# Changing a minibinder against a bacterial ADP-ribosyltransferase

The target is an NAD(+)--protein-arginine ADP-ribosyltransferase from Gammaproteobacteria.

Target sequence: MESKIITIEIDVKNDMKKSYDYIVEKFEVVTEFNLWKAYSEQLLKGERTPMLDVVDYEKAFYQYWINSGHHIRKQVNDDKALLELLTLFFPKYTEKSIVLYRGENLDAYNDKRIGFCWTPNVDKAKQFMSSNAFGSGGVLLRCKCQPDWILSSLSLDEHSRHLGEDEHIVNPFLLRNIEVLDSIASLE

Starting binder sequence: MIFDDDSPISEEELLDIFFMAKALGEPIEVPVNRPYRDEDGNLVTLLRVEADPEKGILLLELEVEQ

Every structure and every effect on binding described here is a computed prediction, not a measurement.

## 1. Positions 19 and 22

The binder receives glycine in place of Phe19 and valine in place of Lys22. Phe19 rests against target Tyr22, Ile23 and Met51, while Lys22 touches target Pro50 and forms a salt bridge with Asp53.

Predicted binding is essentially unchanged, and the starting design remains the baseline. Gly19 only grazes target Lys26, as Val22 does target Tyr39 and Gln42. Neither the ring nor the salt bridge seems essential, although the changes could offset each other.

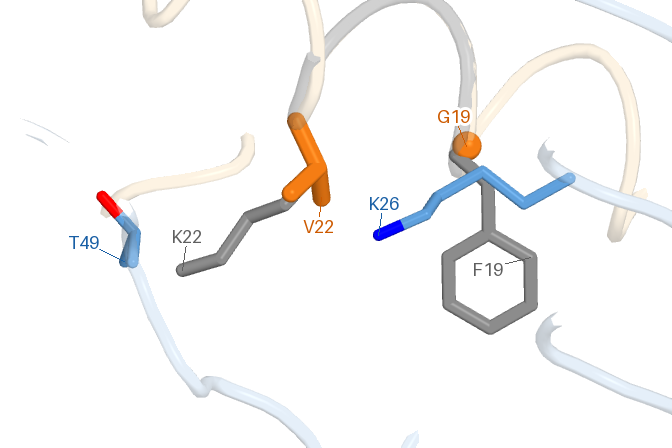
Binder Gly19 and Val22 with target Lys26 and Thr49, showing old side chains in gray, new ones in orange and target residues in blue. Only one of the repeated predictions is pictured each time, with dashes for its possible hydrogen bonds; the text goes by what most predictions agree on, which may be fewer bonds.

## 2. Positions 12 and 18

This variant has glutamine in place of Glu12, which makes no lasting target contact, and isoleucine in place of Phe18, which lies against target Val12 and Val54.

The modelled interface deteriorates, and no reliable pose emerges. Isoleucine may fail to fill the ring's space, but its effect cannot be separated from the lost charge.

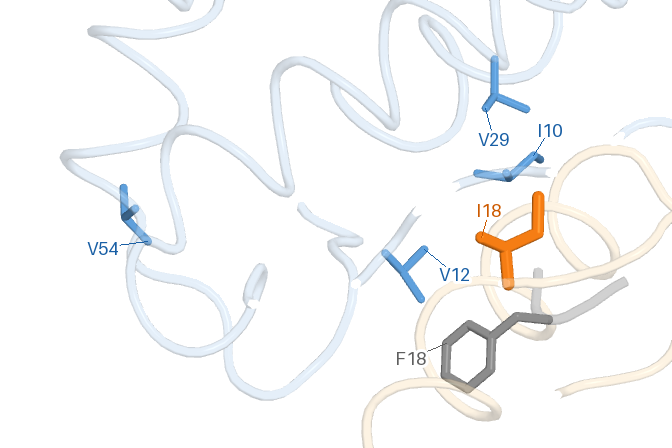
Isoleucine in place of binder Phe18, with target Ile10, Val12, Val29 and Val54.

## 3. Positions 60 and 63

The binder's fourth strand takes serine in place of Leu60 and glutamine in place of Glu63. Leu60 pairs its backbone with target Ile8 and touches Ile10. Glu63 hydrogen-bonds to target Ser3 and lies against Ile5.

The pair is predicted to weaken binding, leaving the binder's placement uncertain. Small, polar serine probably covers target Ile10 poorly, though glutamine may also contribute.

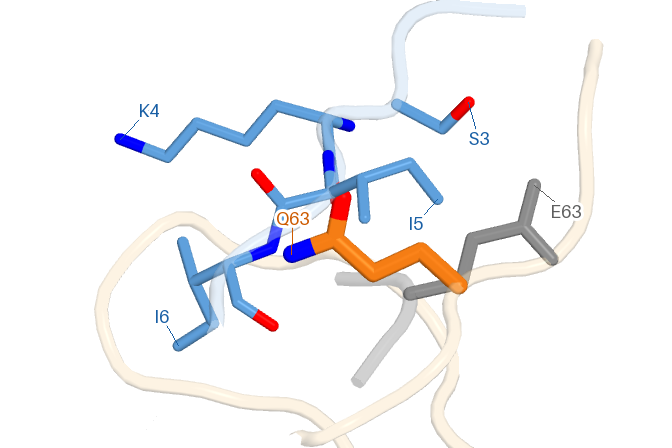
Glutamine in place of binder Glu63, with target Ser3, Lys4, Ile5 and Ile6.

## 4. Positions 57 and 65

Here the binder carries tryptophan in place of Ile57 and leucine in place of Glu65. Ile57 leans on target Glu9, and Glu65 only brushes target Glu2 and Ser3.

This variant is expected to be a weaker binder and has no dependable pose. Losing a strand-favoring, β-branched isoleucine may matter, but the contacts offer no clear explanation.

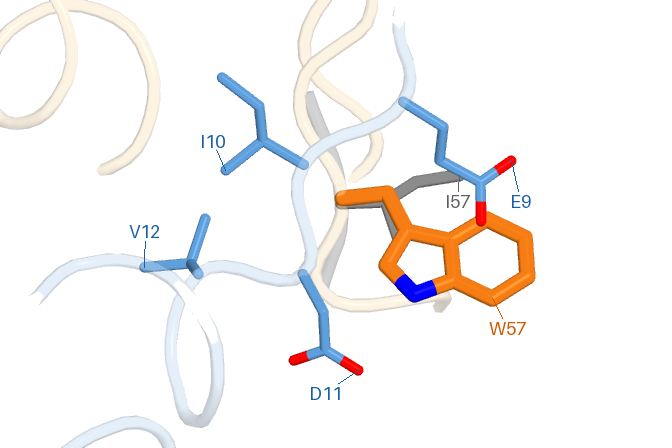
Tryptophan in place of binder Ile57, with target Glu9, Ile10, Asp11 and Val12.

## 5. Positions 58 and 63

The changes are aspartate in place of Leu58 and methionine in place of Glu63. Leu58 pairs with the backbone of target Ile10 and covers Val12 and Met16, while Glu63 bonds to target Ser3.

Together they are predicted to destabilize the complex, and the docking becomes uncertain. Aspartate would put a charge on a nonpolar patch, and methionine cannot reproduce glutamate's hydrogen bond. Either could be responsible.

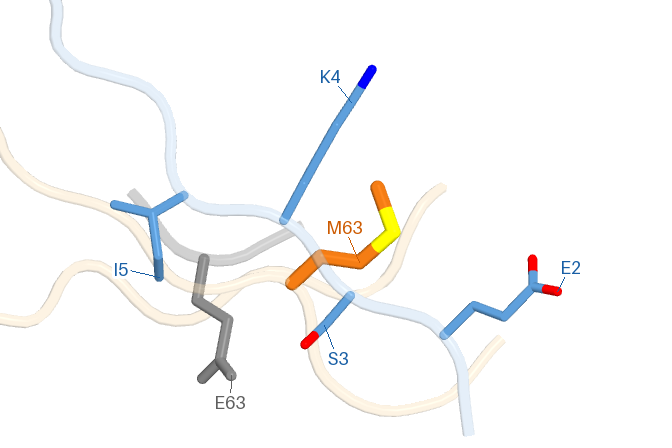
Methionine in place of binder Glu63, with target Glu2, Ser3, Lys4 and Ile5.

## 6. Positions 60 and 65

This variant puts tryptophan in place of Leu60, which touches target Ile10, and serine in place of Glu65, at the fringe near target Glu2 and Ser3.

The modelled interface deteriorates, with no trustworthy pose. Tryptophan may crowd the paired strands. Taken with the serine variant at position 60, this suggests a need for a medium-sized nonpolar side chain, although neither change is tested alone.

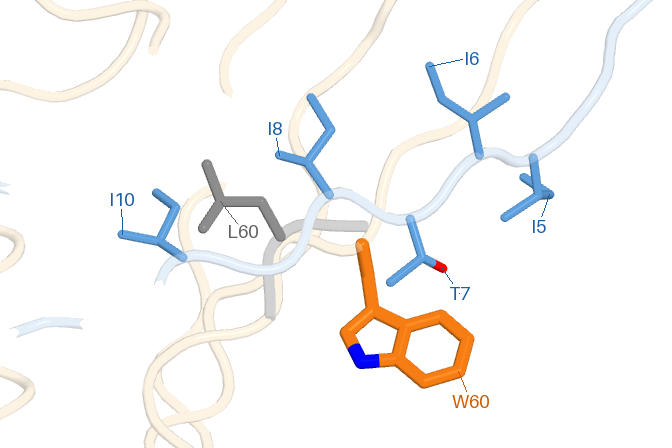
Tryptophan in place of binder Leu60, with target Ile6, Ile8 and Ile10.

## 7. Positions 15 and 18

The binder's first helix takes isoleucine in place of Leu15 and leucine in place of Phe18. Leu15 contacts target Met16, Ser19 and Tyr22, and Phe18 contacts target Val12 and Val54.

Weaker binding is predicted, and the binder cannot be placed with confidence. Both changes preserve hydrophobicity, so shape probably matters: isoleucine suits helices less well than leucine, and position 18 again loses its ring.

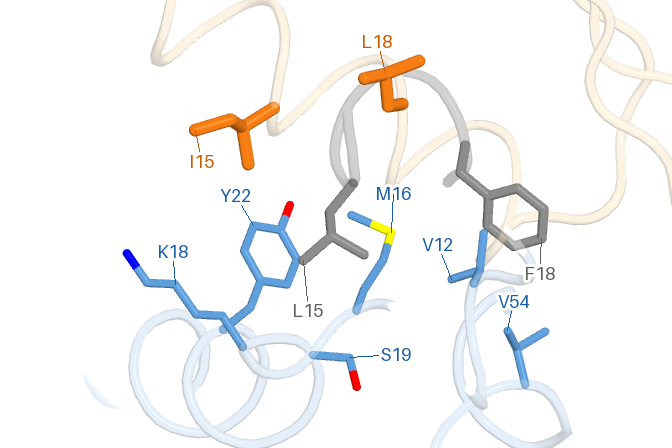
Binder Ile15 and Leu18 with target Val12, Met16, Ser19, Tyr22 and Val54.

## 8. Position 56

The only change is alanine in place of Gly56, whose backbone hydrogen-bonds to that of target Val12.

It is predicted to destabilize the complex, and no convincing pose remains. Glycine can adopt backbone angles that strain other residues, and the start of this binder strand may require them.

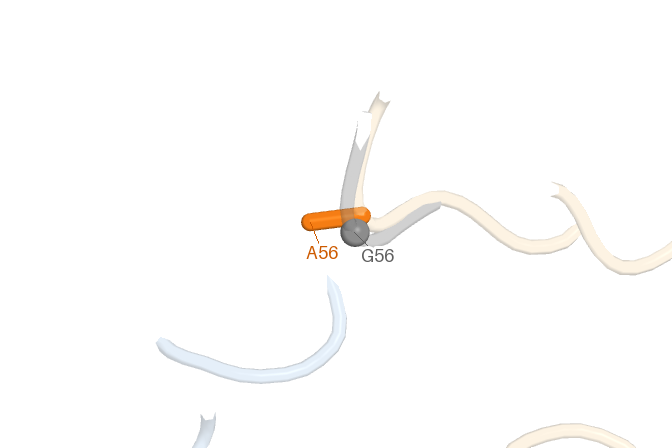
Alanine in place of binder Gly56, with no target residue near enough to be drawn.

## 9. Positions 19 and 57

The binder now has glutamate in place of Phe19, which contacts target Tyr22, Ile23 and Met51, and alanine in place of Ile57, which contacts target Glu9.

The result is expected to be a weaker binder, of uncertain pose. Since the variant with Gly19 holds level, a charge among nonpolar neighbors is a likelier problem than the missing ring. Alanine may also loosen the strand.

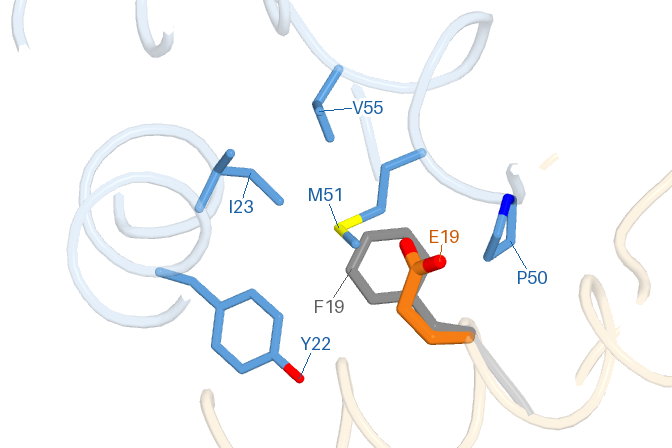
Glutamate in place of binder Phe19, with target Tyr22, Ile23, Pro50 and Met51.

## 10. Positions 22 and 55

This variant carries tryptophan in place of Lys22 and arginine in place of Lys55. Lys22 touches target Pro50 and pairs with Asp53, whereas Lys55, in a loop, has no persistent target contact.

The changes are predicted to strengthen binding, and the variant becomes the baseline. Trp22 spreads across target Tyr39, Leu43, Arg48, Thr49 and Pro50 and hydrogen-bonds to the Arg48 backbone. Arg55 forms a salt bridge with target Glu9. The broad ring and the new charge pair plausibly outweigh the lost salt bridge, in unknown proportions.

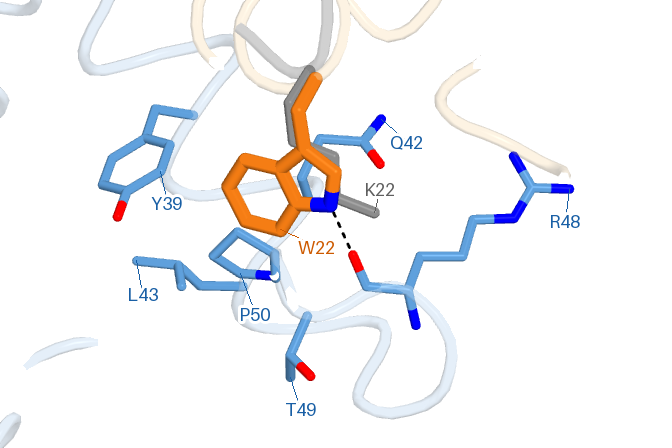
Tryptophan in place of binder Lys22, with target Tyr39, Gln42, Leu43, Arg48, Thr49 and Pro50.

## 11. Positions 20 and 24

The binder receives isoleucine in place of Met20 and alanine in place of Leu24. The old side chains only skim target Val29 and Leu35, respectively.

The modelled interface improves greatly, and both changes join the baseline. Ile20 nestles against target Val29 and Phe33, while Ala24 lightly touches target Leu35 and Ala38. Binder Ala23 gains a backbone hydrogen bond with target Tyr39. Together, the more compact side chains may let the helix settle closer.

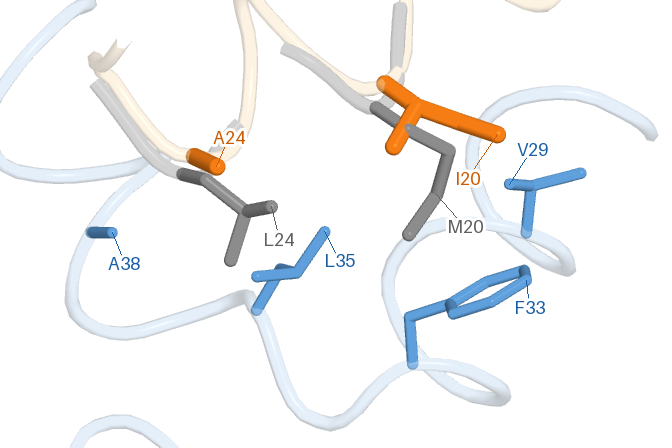
Binder Ile20 and Ala24 with target Val29, Phe33, Leu35 and Ala38.

## 12. Position 19

The single change is valine in place of Phe19, whose ring now lies among target Lys26, Val30, Tyr39, Thr49 and Met51.

Valine is predicted to stabilize the complex and is carried into the baseline. It contacts target Ile23, Lys26, Val29 and Met51, and binder Glu11 gains a hydrogen bond to target Ser19. A small nonpolar group seems to seat the helix better than a ring does.

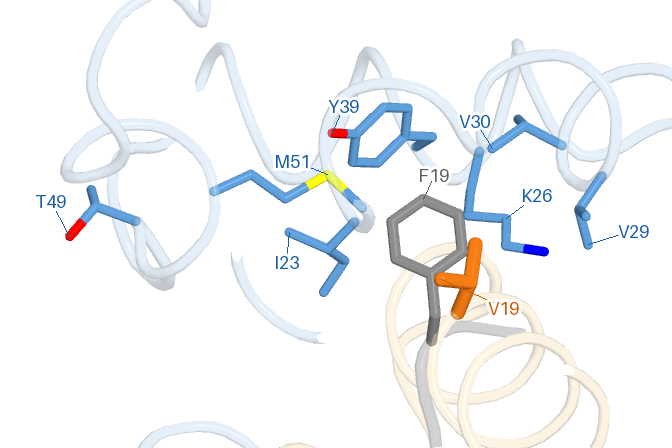
Valine in place of binder Phe19, with target Ile23, Lys26, Val29 and Met51.

## 13. Position 61

This variant has proline in place of Glu61, a strand residue lying against target Ile5.

Binding is predicted to weaken. The pose shifts, Pro61 only grazes target Met1 and Lys4, and binder Glu11 loses target Ser19. Proline restricts the backbone and lacks an amide hydrogen, so it probably distorts the pairing strand.

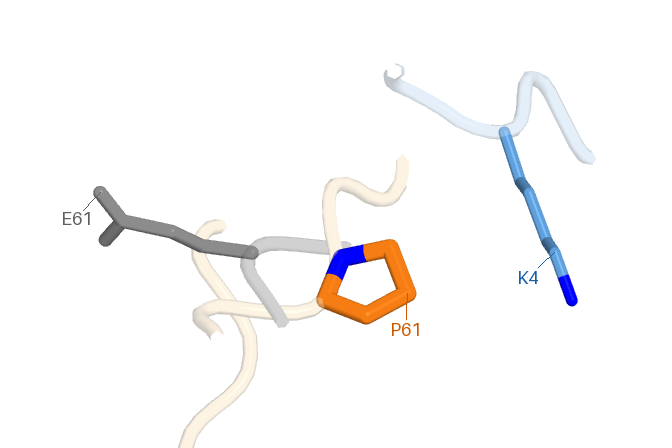
Proline in place of binder Glu61, with target Lys4.

## 14. Positions 25 and 62

The changes are proline in place of Gly25 and phenylalanine in place of Leu62. The Gly25 backbone hydrogen-bonds to target Arg48, while Leu62 pairs with target Ile6 and touches Ile8.

The modelled interface deteriorates sharply. Phe62 keeps leucine's contacts, but Pro25 trades the Arg48 bond for contact with target Ala38, and binder Val19 loses target Ile23. A stiffened loop may displace the helix, though the larger ring could share the blame.

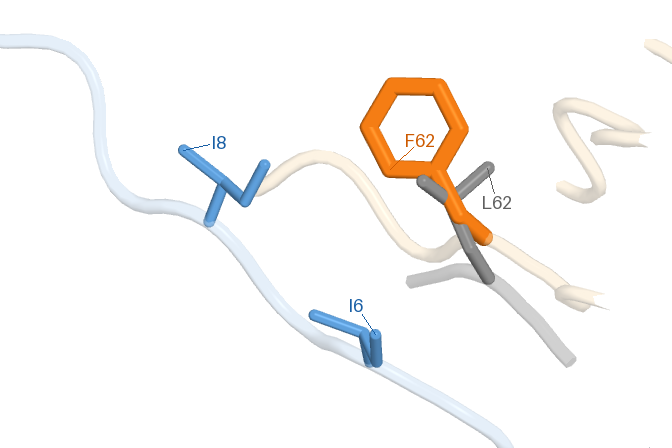
Phenylalanine in place of binder Leu62, with target Ile6 and Ile8.

## 15. Positions 19 and 64

The binder takes phenylalanine in place of Val19 and isoleucine in place of Val64. Val19 contacts target Ile23, Lys26, Val29 and Met51. Val64 pairs with target Lys4 and touches Ile6.

This is expected to be a much weaker binder. Ile64 keeps valine's contacts. Phe19 reaches target Val30, Tyr39, Thr49 and Leu52, but binder Leu15 loses target Lys26 and binder Ala23 loses target Val30. The ring may prop the helix away, consistent with variant 12, although isoleucine may add to the loss.

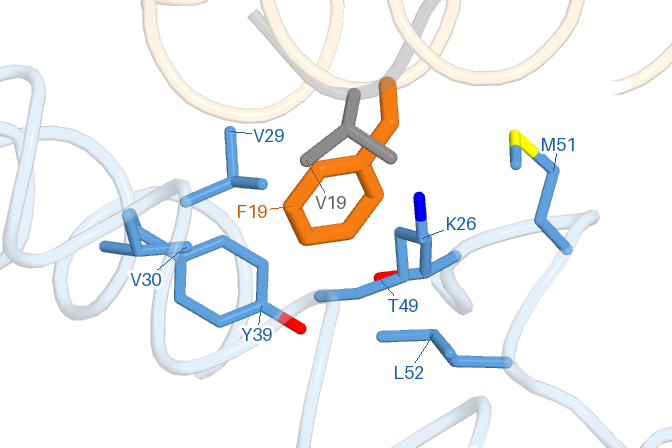
Phenylalanine in place of binder Val19, with target Lys26, Val30, Tyr39, Thr49, Met51 and Leu52.

## 16. Positions 11 and 15

Here the binder has glutamine in place of Glu11, which hydrogen-bonds to target Ser19, and lysine in place of Leu15, which lies against target Ser19, Ile23 and Lys26.

The pair is predicted to destabilize the complex severely, leaving no reliable pose. Lysine would bring a charge near the nonpolar target Ile23 and the like-charged Lys26, and glutamine may bond less well to the serine.

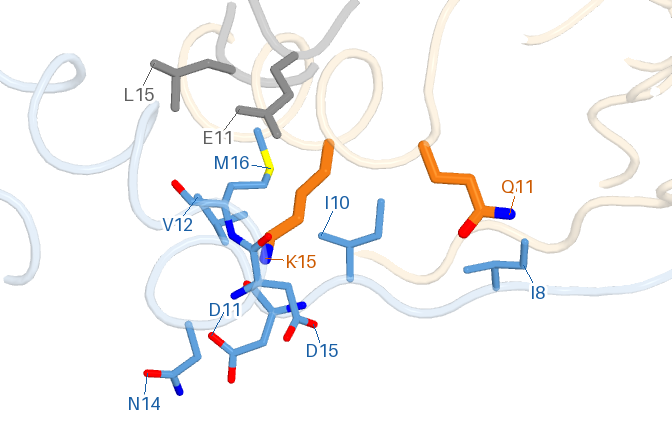
Binder Gln11 and Lys15 with target Ile8, Ile10, Val12, Asp15 and Met16.

## 17. Positions 22 and 58

This variant carries phenylalanine in place of Trp22 and asparagine in place of Leu58. Trp22 spans target Tyr39 and Arg48 through Met51. Leu58 pairs with target Ile10 and covers Val12.

Predicted binding weakens greatly, and the placement is uncertain. Phenylalanine offers less surface than tryptophan, while asparagine, like aspartate earlier, puts a polar group beside target Val12. Both may contribute.

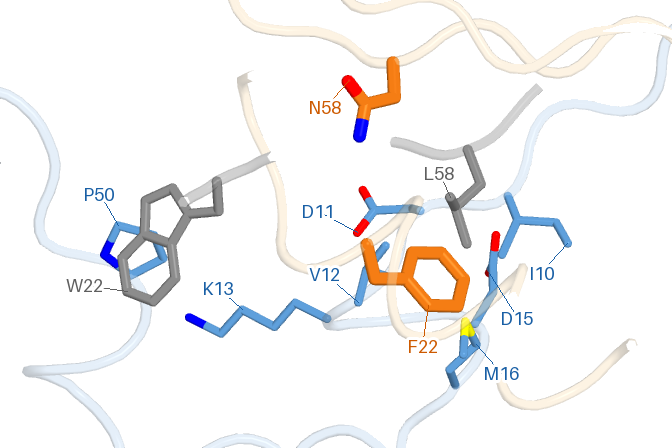
Binder Phe22 and Asn58 with target Ile10, Val12, Met16 and Pro50.

## 18. Positions 55 and 62

The changes are threonine in place of Arg55, which forms a salt bridge with target Glu9, and glutamine in place of Leu62, which pairs with target Ile6 and touches Ile8.

The modelled interface deteriorates markedly as the pose shifts. Thr55 hardly reaches target Glu9. Gln62 still touches target Ile6 but loses the backbone bond and the Ile8 contact. Loosening the strand at two separate points probably lets the binder slip.

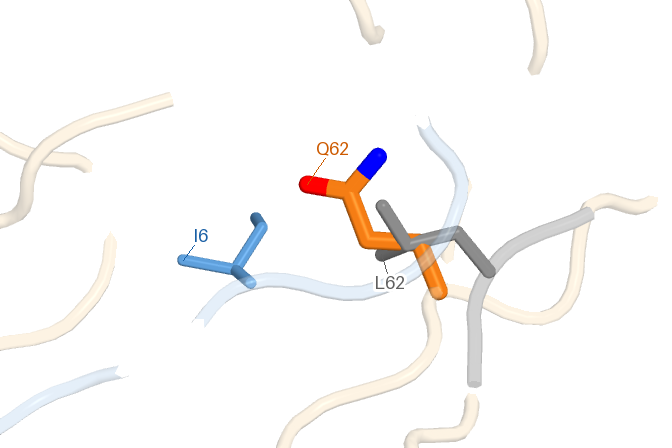
Glutamine in place of binder Leu62, with target Ile6.

## The resulting design

The best design overall is variant 12, which carries Val19, Ile20, Trp22, Ala24 and Arg55. Its interface is modelled with confidence, and it is expected to be a much stronger binder than the starting design.

Final binder sequence: MIFDDDSPISEEELLDIFVIAWAAGEPIEVPVNRPYRDEDGNLVTLLRVEADPERGILLLELEVEQ

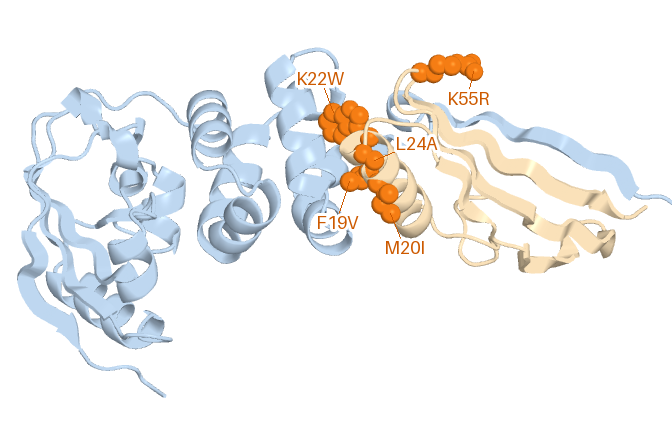
The final complex, with the target pale blue, the binder pale orange and the side chains that differ from the start as orange spheres.

## What the target asks of a binder

The predictions favor a strand paired along the target's N-terminal strand. Binder positions 56, 58, 60, 62, 64 and 66 make backbone bonds to target Val12, Ile10, Ile8, Ile6, Lys4 and Glu2, respectively. This arrangement appears to suit glycine at 56, isoleucine at 57, leucines at 58, 60 and 62, and valine at 64, with Arg55 reaching target Glu9.

They also favor a closely seated helix. Binder Leu15, Phe18 and the small Val19 gather around target Ile23, Ile20 covers target Val29 and Phe33, and position 24 stays small. The broad binder Trp22 lies against target Tyr39 and Pro50, and binder Glu11 bonds to target Ser19.

Single changes argue against alanine at binder position 56, proline at 61 and phenylalanine at 19. Paired changes, which give less certain evidence, argue against charge at 15 or 19, polar residues at 58, 60 or 62, aromatic rings at 60 or 62, and proline at 25.